# Reading nanobody mutations against a DUF4375 protein

The target, a DUF4375 domain-containing protein from Actinoplanes: MNGLDTIWNQACDYGADGEVPQGTPPGIEHLASLLRVYNSAMGGGLGFALEVNEPFRVRNAIIALRYFELGEAADFLQDVLDRSLNGESPDSLPSDEDFHRLVDDGPNPISRAFKAKAAKVPADFSRQ

The starting nanobody: EVQLVESGGGLVQAGGSLRLSCVASGIIVSTHPLAWYRQPPGNERDWVATIRGDKTRYADSVKGRFTVSRDNAKNTLYLQMNSLEPEDTATYYCWDYKDHIWGQGTLVTVSS

Predicted complex (target, then binder):
Amino acid sequence: MNGLDTIWNQACDYGADGEVPQGTPPGIEHLASLLRVYNSAMGGGLGFALEVNEPFRVRNAIIALRYFELGEAADFLQDVLDRSLNGESPDSLPSDEDFHRLVDDGPNPISRAFKAKAAKVPADFSRQ
Amino acid sequence: EVQLVESGGGLVQAGGSLRLSCVASGIIVSTHPLAWYRQPPGNERDWVATIRGDKTRYADSVKGRFTVSRDNAKNTLYLQMNSLEPEDTATYYCWDYKDHIWGQGTLVTVSS
Repeated sequence: MNGLDTIWNQACDYGADGEVPQGTPPGIEHLASLLRVYNSAMGGGLGFALEVNEPFRVRNAIIALRYFELGEAADFLQDVLDRSLNGESPDSLPSDEDFHRLVDDGPNPISRAFKAKAAKVPADFSRQ
Repeated sequence: EVQLVESGGGLVQAGGSLRLSCVASGIIVSTHPLAWYRQPPGNERDWVATIRGDKTRYADSVKGRFTVSRDNAKNTLYLQMNSLEPEDTATYYCWDYKDHIWGQGTLVTVSS
């Protein structure tokens, strides 16, 4: 749908702000939480993403991954977060390559999951 | 307070070159991880290139054709784009990972 790129772009902006306006559709809020962490990881790697995002934001991204039915990626990110919070060395954390395989292998899996969810539950992406 | 302003976009023929600029205010460019993203028409905003300290990273689709750099004296981030293809048509955004700030974007159109 022509409006999906607008929603994605809006979610990028909301993710950057770190909050959404009252009344923001829940699907867009999830996408914003996810893209904040995903964009950090794509540009700077997982270690960088954990450096620049507070743990609660990473937890919100994990919730969003599950909402978009990307459970394997959600489990991966949860394991990375738990190990980081337990003080494990950056060298011992799962590699960026493993994460990228789950979220950026071939066609963008997050983009496909977003489009699929928006098609199945359009109300979650429509403003009230 | 923190502001990023992109410029240098325009219409260019396939095979051509273009250099984008991102002028920063409220930060010192050399101390912040910065990136270029792009949003093709009808598609999602995607990562293009990152500069962090002396390290650079590139998306596979632009490796060898695009170069990210900065001029600290002008507090400006650059994206040199060579061998442009119609698929590079997009609005290009500058991004500050540390402050989580987007620029307004600059449109690049590559004609065949």

The site is mostly helical. It includes the target's stretch from Asn39 to Gly45, which ends in three glycines, along with hydrophobic Phe48 and Val52 and several charged residues.

Every structure and binding outcome here is computed, and none has been checked by experiment. Numbering runs sequentially along each chain, without an antibody scheme. Each trial mutates the reference, the best nanobody so far, and is compared with it.

## Trial 1: leucine in place of Thr50, tyrosine in place of His100

The starting nanobody has no reliable pose, so its residues have no assignable contacts. Can a hydrophobic side chain in CDR2 and a larger ring in CDR3 give it a foothold?

Prediction: The variant binds more weakly. Its placement is also uncertain, so contacts offer no explanation.

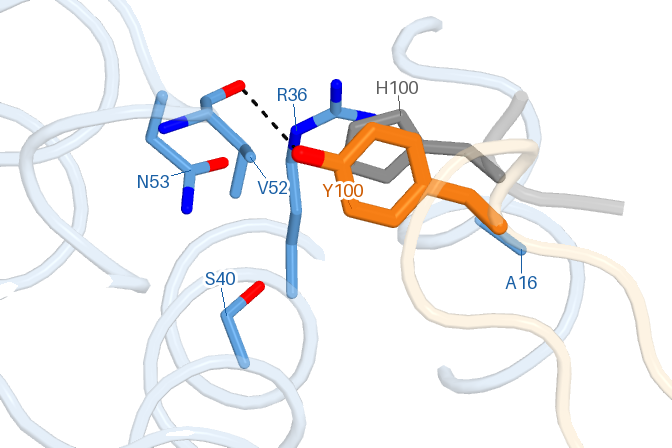
Tyrosine in place of His100 with target Arg36 and Val52, showing the old side chain in gray, the new in orange and target residues in blue. Each close-up shows one of several predicted models, with close polar atoms joined by dashes; a bond that most other predictions lack is treated as absent in the text.

## Trial 2: isoleucine in place of Pro33, phenylalanine in place of Thr50

Neither Pro33, in CDR1, nor Thr50 has a known partner. What does extra hydrophobic bulk at both do?

Prediction: Binding weakens, and no dependable pose emerges. Both mutations are dropped.

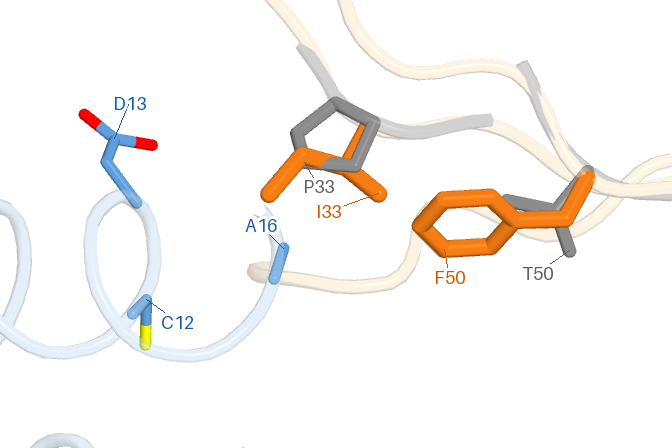
Isoleucine in place of Pro33 and phenylalanine in place of Thr50, with target Cys12, Asp13 and Ala16.

## Trial 3: isoleucine in place of Pro33, tyrosine in place of Arg52

Arg52, in CDR2, is as unplaced as Pro33. How does the nanobody fare with isoleucine in CDR1 and a ring replacing that positive charge?

Prediction: It binds more weakly, still without a settled position. Either mutation could be responsible.

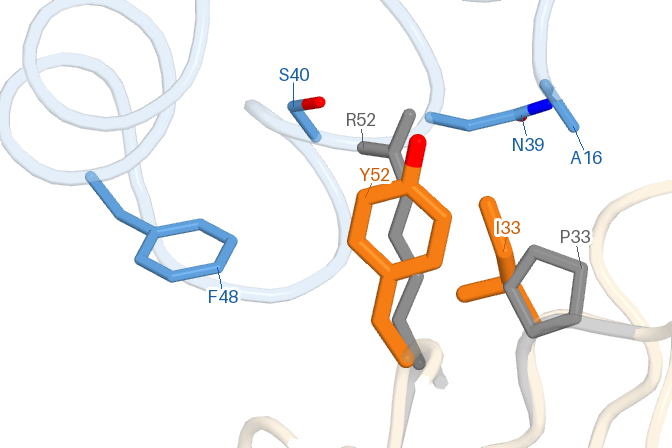
Isoleucine in place of Pro33 and tyrosine in place of Arg52, with target Asn39 and Phe48.

## Trial 4: alanine in place of Arg52

What if Arg52, with no established contacts, is simply cut back to a methyl group?

Prediction: Weaker binding follows. The arginine seems to contribute something, though no pose shows what. The starting design remains the reference.

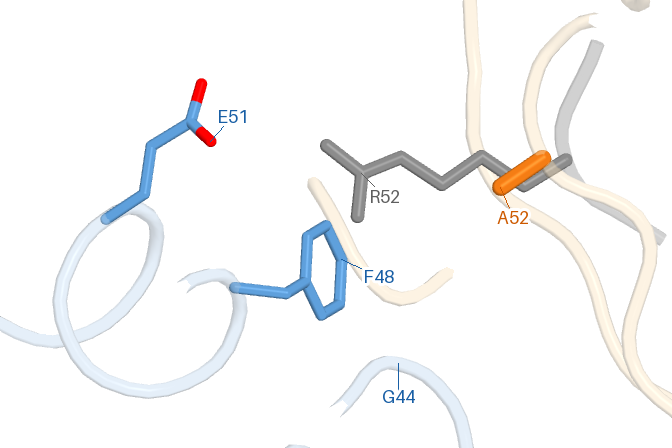
Alanine in place of Arg52, with target Gly44, Phe48 and Glu51.

## Trial 5: arginine in place of Thr50, phenylalanine in place of Trp95

Neither old residue has a defined partner. What comes of a long, charged side chain in CDR2 and a smaller ring at the start of CDR3?

Prediction: The nanobody binds more tightly and becomes the reference. It now has a credible pose, with Arg50 lying against target Gly43 and hydrogen bonding to its backbone, while Phe95 grazes target Ala16. Glycine leaves backbone accessible, which plausibly suits arginine's hydrogen bond donors, but the two mutations share the credit.

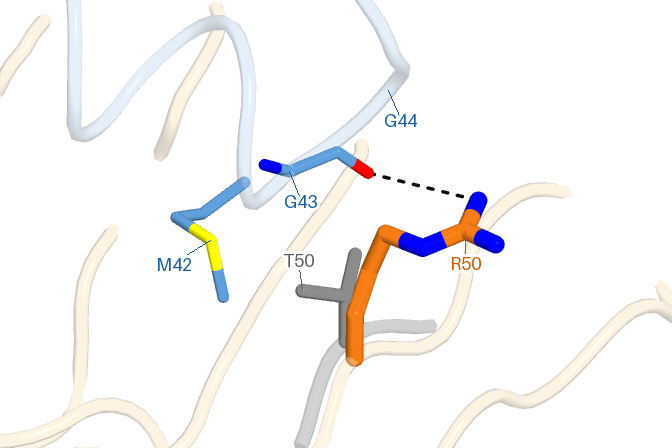
Arginine in place of Thr50, with target Met42, Gly43 and Gly44.

## Trial 6: glutamate in place of Pro33, methionine in place of Phe95

Pro33 rests on target Phe48, and Phe95 just reaches target Ala16. How do an acid and a flexible chain compare?

Prediction: They bind much more weakly, and the pose becomes unreliable. A charge may sit poorly against the target's ring, though methionine could also be at fault.

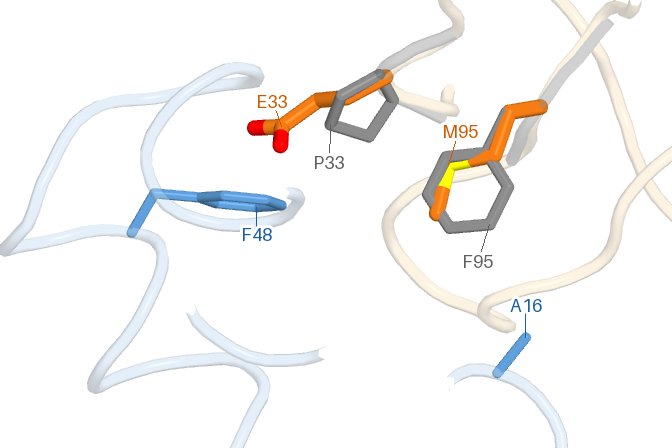
Glutamate in place of Pro33 and methionine in place of Phe95, with target Ala16 and Phe48.

## Trial 7: glutamine in place of Pro33, lysine in place of Arg50

Pro33 meets target Phe48, and Arg50 bonds to the backbone of target Gly43. Can a neutral amide and another positive side chain fill these roles?

Prediction: Binding is far weaker, with no clear pose. Lysine lacks arginine's flat, multi-donor tip, but losing proline might alone account for the drop.

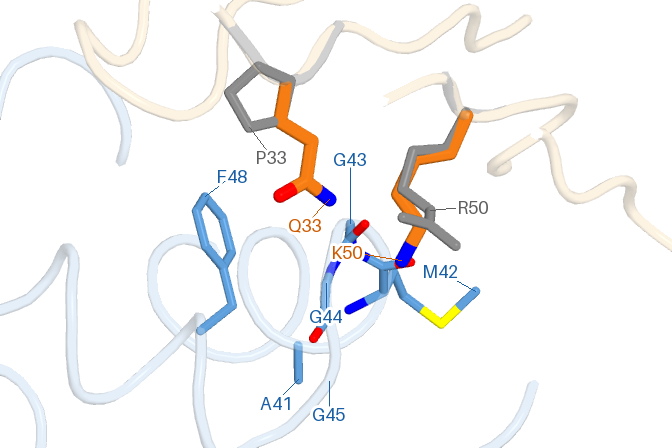
Glutamine in place of Pro33 and lysine in place of Arg50, with target Gly43 and Phe48.

## Trial 8: glycine in place of Pro33

What happens when the proline ring touching target Phe48 is removed and nothing else changes?

Prediction: The nanobody binds much more weakly and loses its defined placement. Proline probably supplies both a nonpolar surface and a stiff loop, and glycine offers neither.

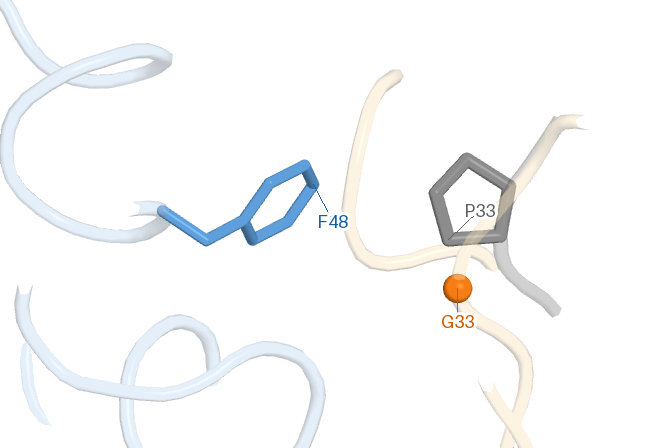
Glycine in place of Pro33, with target Phe48.

## Trial 9: serine in place of Arg52, glutamate in place of His100

Arg52 brushes target Gly44 and Phe48. His100 lies against target Ala16 and Arg36, hydrogen bonding to that arginine and to the backbone of target Val52. What do a short hydroxyl and an acid offer?

Prediction: Binding weakens sharply, leaving no trustworthy pose. Any attraction between glutamate and target Arg36 apparently cannot offset the two lost side chains.

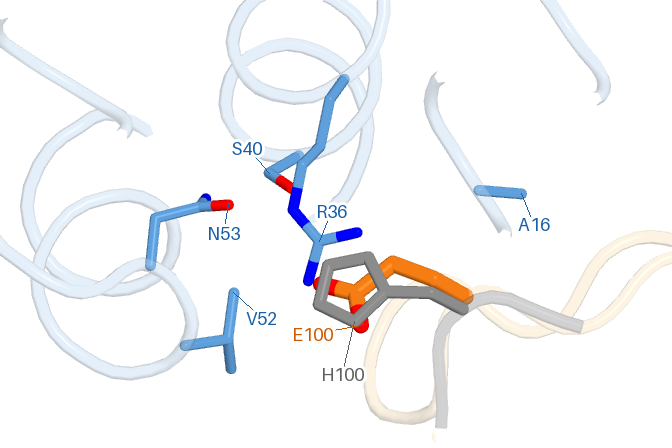
Glutamate in place of His100, with target Ala16, Arg36 and Val52.

## Trial 10: serine in place of Pro33, asparagine in place of His100

Pro33 packs on target Phe48, while His100 both packs and hydrogen bonds around target Arg36. Can small polar residues stand in?

Prediction: This pair binds far more weakly and cannot be placed reliably. Asparagine can hydrogen bond, but both rings are gone, and their costs cannot be separated.

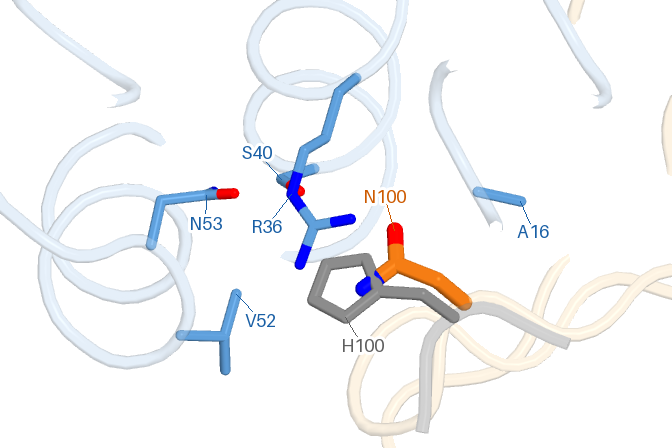
Asparagine in place of His100, with target Ala16, Arg36 and Val52.

## Trial 11: phenylalanine in place of Tyr97, glycine in place of His100

Tyr97, in CDR3, lies against target Asn39, Gly43 and Phe48, and His100 against target Ala16 and Arg36. What follows from deleting one's hydroxyl and the other's whole side chain?

Prediction: The variant binds more weakly, and its pose is uncertain. Lost packing at position 100 is one possible cause.

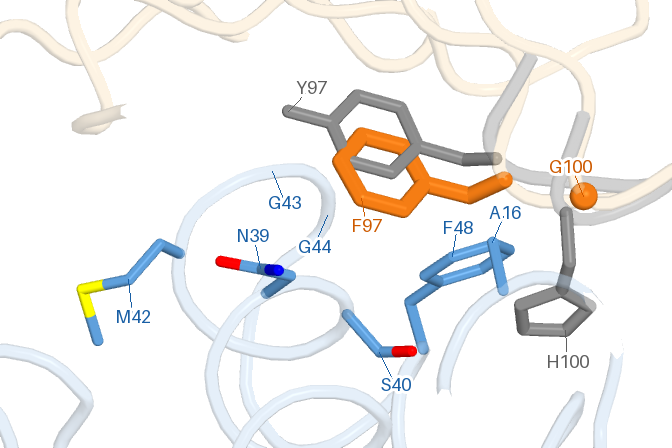
Phenylalanine in place of Tyr97 and glycine in place of His100, with target Ala16, Asn39, Gly43 and Phe48.

## Trial 12: tryptophan in place of Tyr97

How does a larger ring fare where Tyr97 meets target Asn39, Gly43 and Phe48?

Prediction: It binds much more weakly, without a convincing pose. There may be too little room. The design from trial 5 remains the reference.

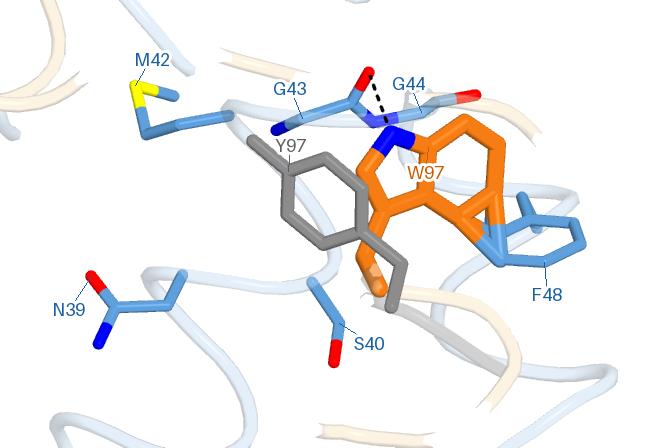
Tryptophan in place of Tyr97, with target Asn39, Gly43 and Phe48.

## Trial 13: threonine in place of Ile28, phenylalanine in place of His100

Ile28, in CDR1, makes no lasting target contact. His100 hydrogen bonds to target Arg36 and the backbone of target Val52. What results from a more polar CDR1 and a ring that cannot make those bonds?

Prediction: Binding tightens, and both mutations enter the reference. Phe100 packs on target Ala16, Arg36 and Val52, suggesting that nonpolar coverage matters more here than hydrogen bonds. Thr28 stays out of contact, though an indirect contribution is possible.

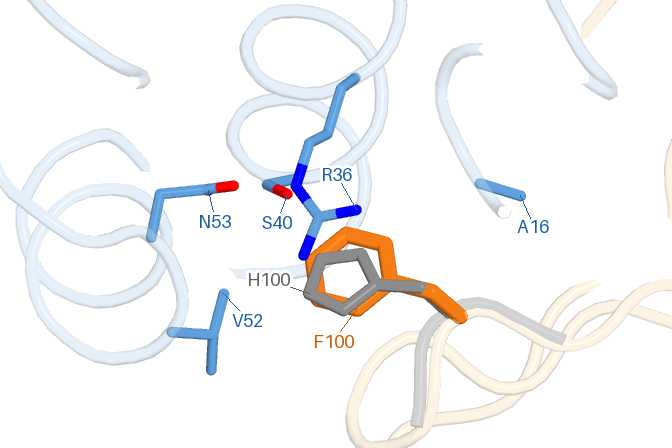
Phenylalanine in place of His100, with target Ala16, Arg36 and Val52.

## Trial 14: threonine in place of Arg50, glycine in place of Phe100

In this reference, Arg50 lies on target Gly43 and Phe100 covers target Ala16, Arg36 and Val52. How does shrinking both play out?

Prediction: The nanobody binds more weakly, so the reference stands. Thr50 hydrogen bonds to the backbone of target Gly43, and Gly100 to that of target Asp17. Among other shifts, binder Arg52 gains a salt bridge with target Glu51, while binder Glu44 loses one with target Lys115. The new bonds probably fail to repay the lost packing.

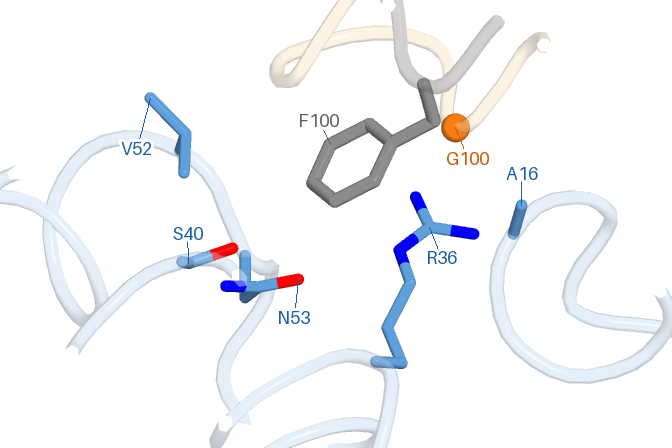
Glycine in place of Phe100, with target Ala16, Arg36 and Val52.

## Trial 15: phenylalanine in place of Tyr97

Tyr97 still touches target Asn39, Gly43 and Phe48. What does removing only its hydroxyl do?

Prediction: Binding becomes far weaker and the pose uncertain. The contacts do not explain this, since the hydroxyl had no identified hydrogen bond with the target.

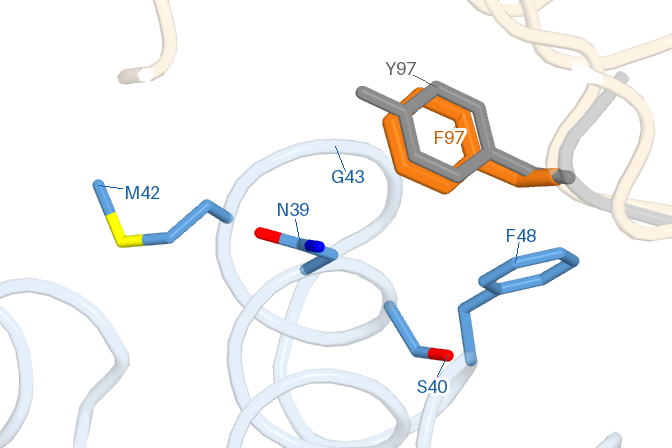
Phenylalanine in place of Tyr97, with target Asn39, Gly43 and Phe48.

## Trial 16: alanine in place of Tyr97

What if the whole ring against target Asn39, Gly43 and Phe48 goes?

Prediction: The nanobody binds much more tightly, making this the reference. Ala97 touches only target Gly43. Binder Pro33 now reaches target Gly44, binder Tyr37 bonds to the backbone of target Asn39, and binder Glu44 packs on target Ser111. Some contacts with target Asn9 disappear, as does binder Arg45's salt bridge with target Asp13.

A small residue may let the surrounding surfaces settle together. That fits alanine outperforming all three aromatics, though not why tyrosine is tolerated better than phenylalanine.

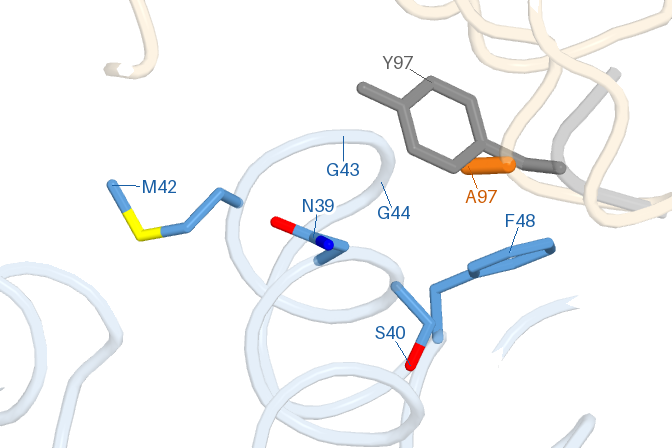
Alanine in place of Tyr97, with target Asn39, Gly43 and Phe48.

## Trial 17: tyrosine in place of Phe95

Phe95 now packs on target Asn39. Does an added hydroxyl matter beside this polar residue?

Prediction: Binding is essentially unchanged, and the reference keeps Phe95. Tyr95 makes the same contact, so the shared ring seems to be what counts.

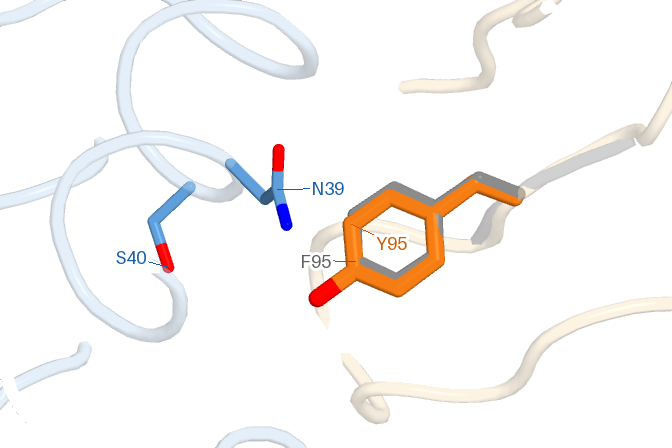
Tyrosine in place of Phe95, with target Asn39 and Ser40.

## The final design

The best design comes from trial 16 and carries Thr28, Arg50, Phe95, Ala97 and Phe100. It is predicted to bind much more tightly than the start, with a confidently modelled interface.

Its sequence: EVQLVESGGGLVQAGGSLRLSCVASGITVSTHPLAWYRQPPGNERDWVARIRGDKTRYADSVKGRFTVSRDNAKNTLYLQMNSLEPEDTATYYCFDAKDFIWGQGTLVTVSS

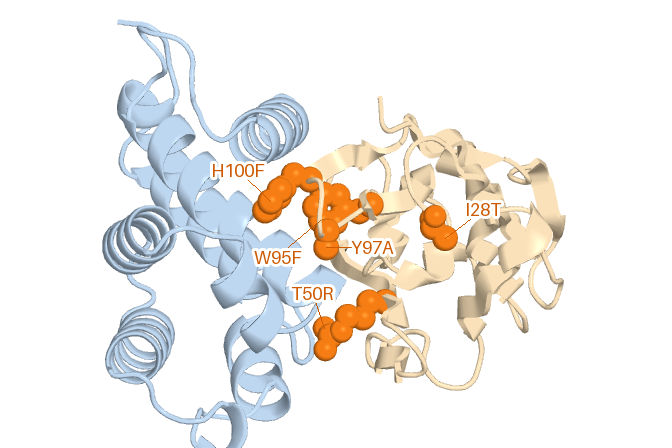
The final complex, with the target pale blue, the binder pale orange and side chains that differ from the start as orange spheres.

## What this target wants

The predictions favor a close fit around the target's glycines. Binder Ala97 sits on target Gly43, and binder Pro33 covers target Gly44 and Phe48. Binder Arg50 hydrogen bonds to the backbone of target Ala41 and Met42 and forms a salt bridge with target Asp96, while binder Arg52 bonds to the backbone of target Gly44.

Aromatic rings are favored on the flank: phenylalanine at binder position 100, against target Ala16, Arg36, Ser40 and Val52, and phenylalanine or tyrosine at 95, against target Asn39.

Positions never mutated also carry the modelled interface. The binder's framework residues Tyr37, Trp47 and Trp102 pack on target Asn39, Met42 and Cys12, respectively. Binder Glu44 pairs with target Lys115, and binder Arg57 with target Glu97.

The predictions argue against a bulky ring at binder position 97 and against replacing Pro33 or Arg52. They also disfavor shortening Arg50 or putting a small or acidic residue at 100, though those mutations were only tried alongside others.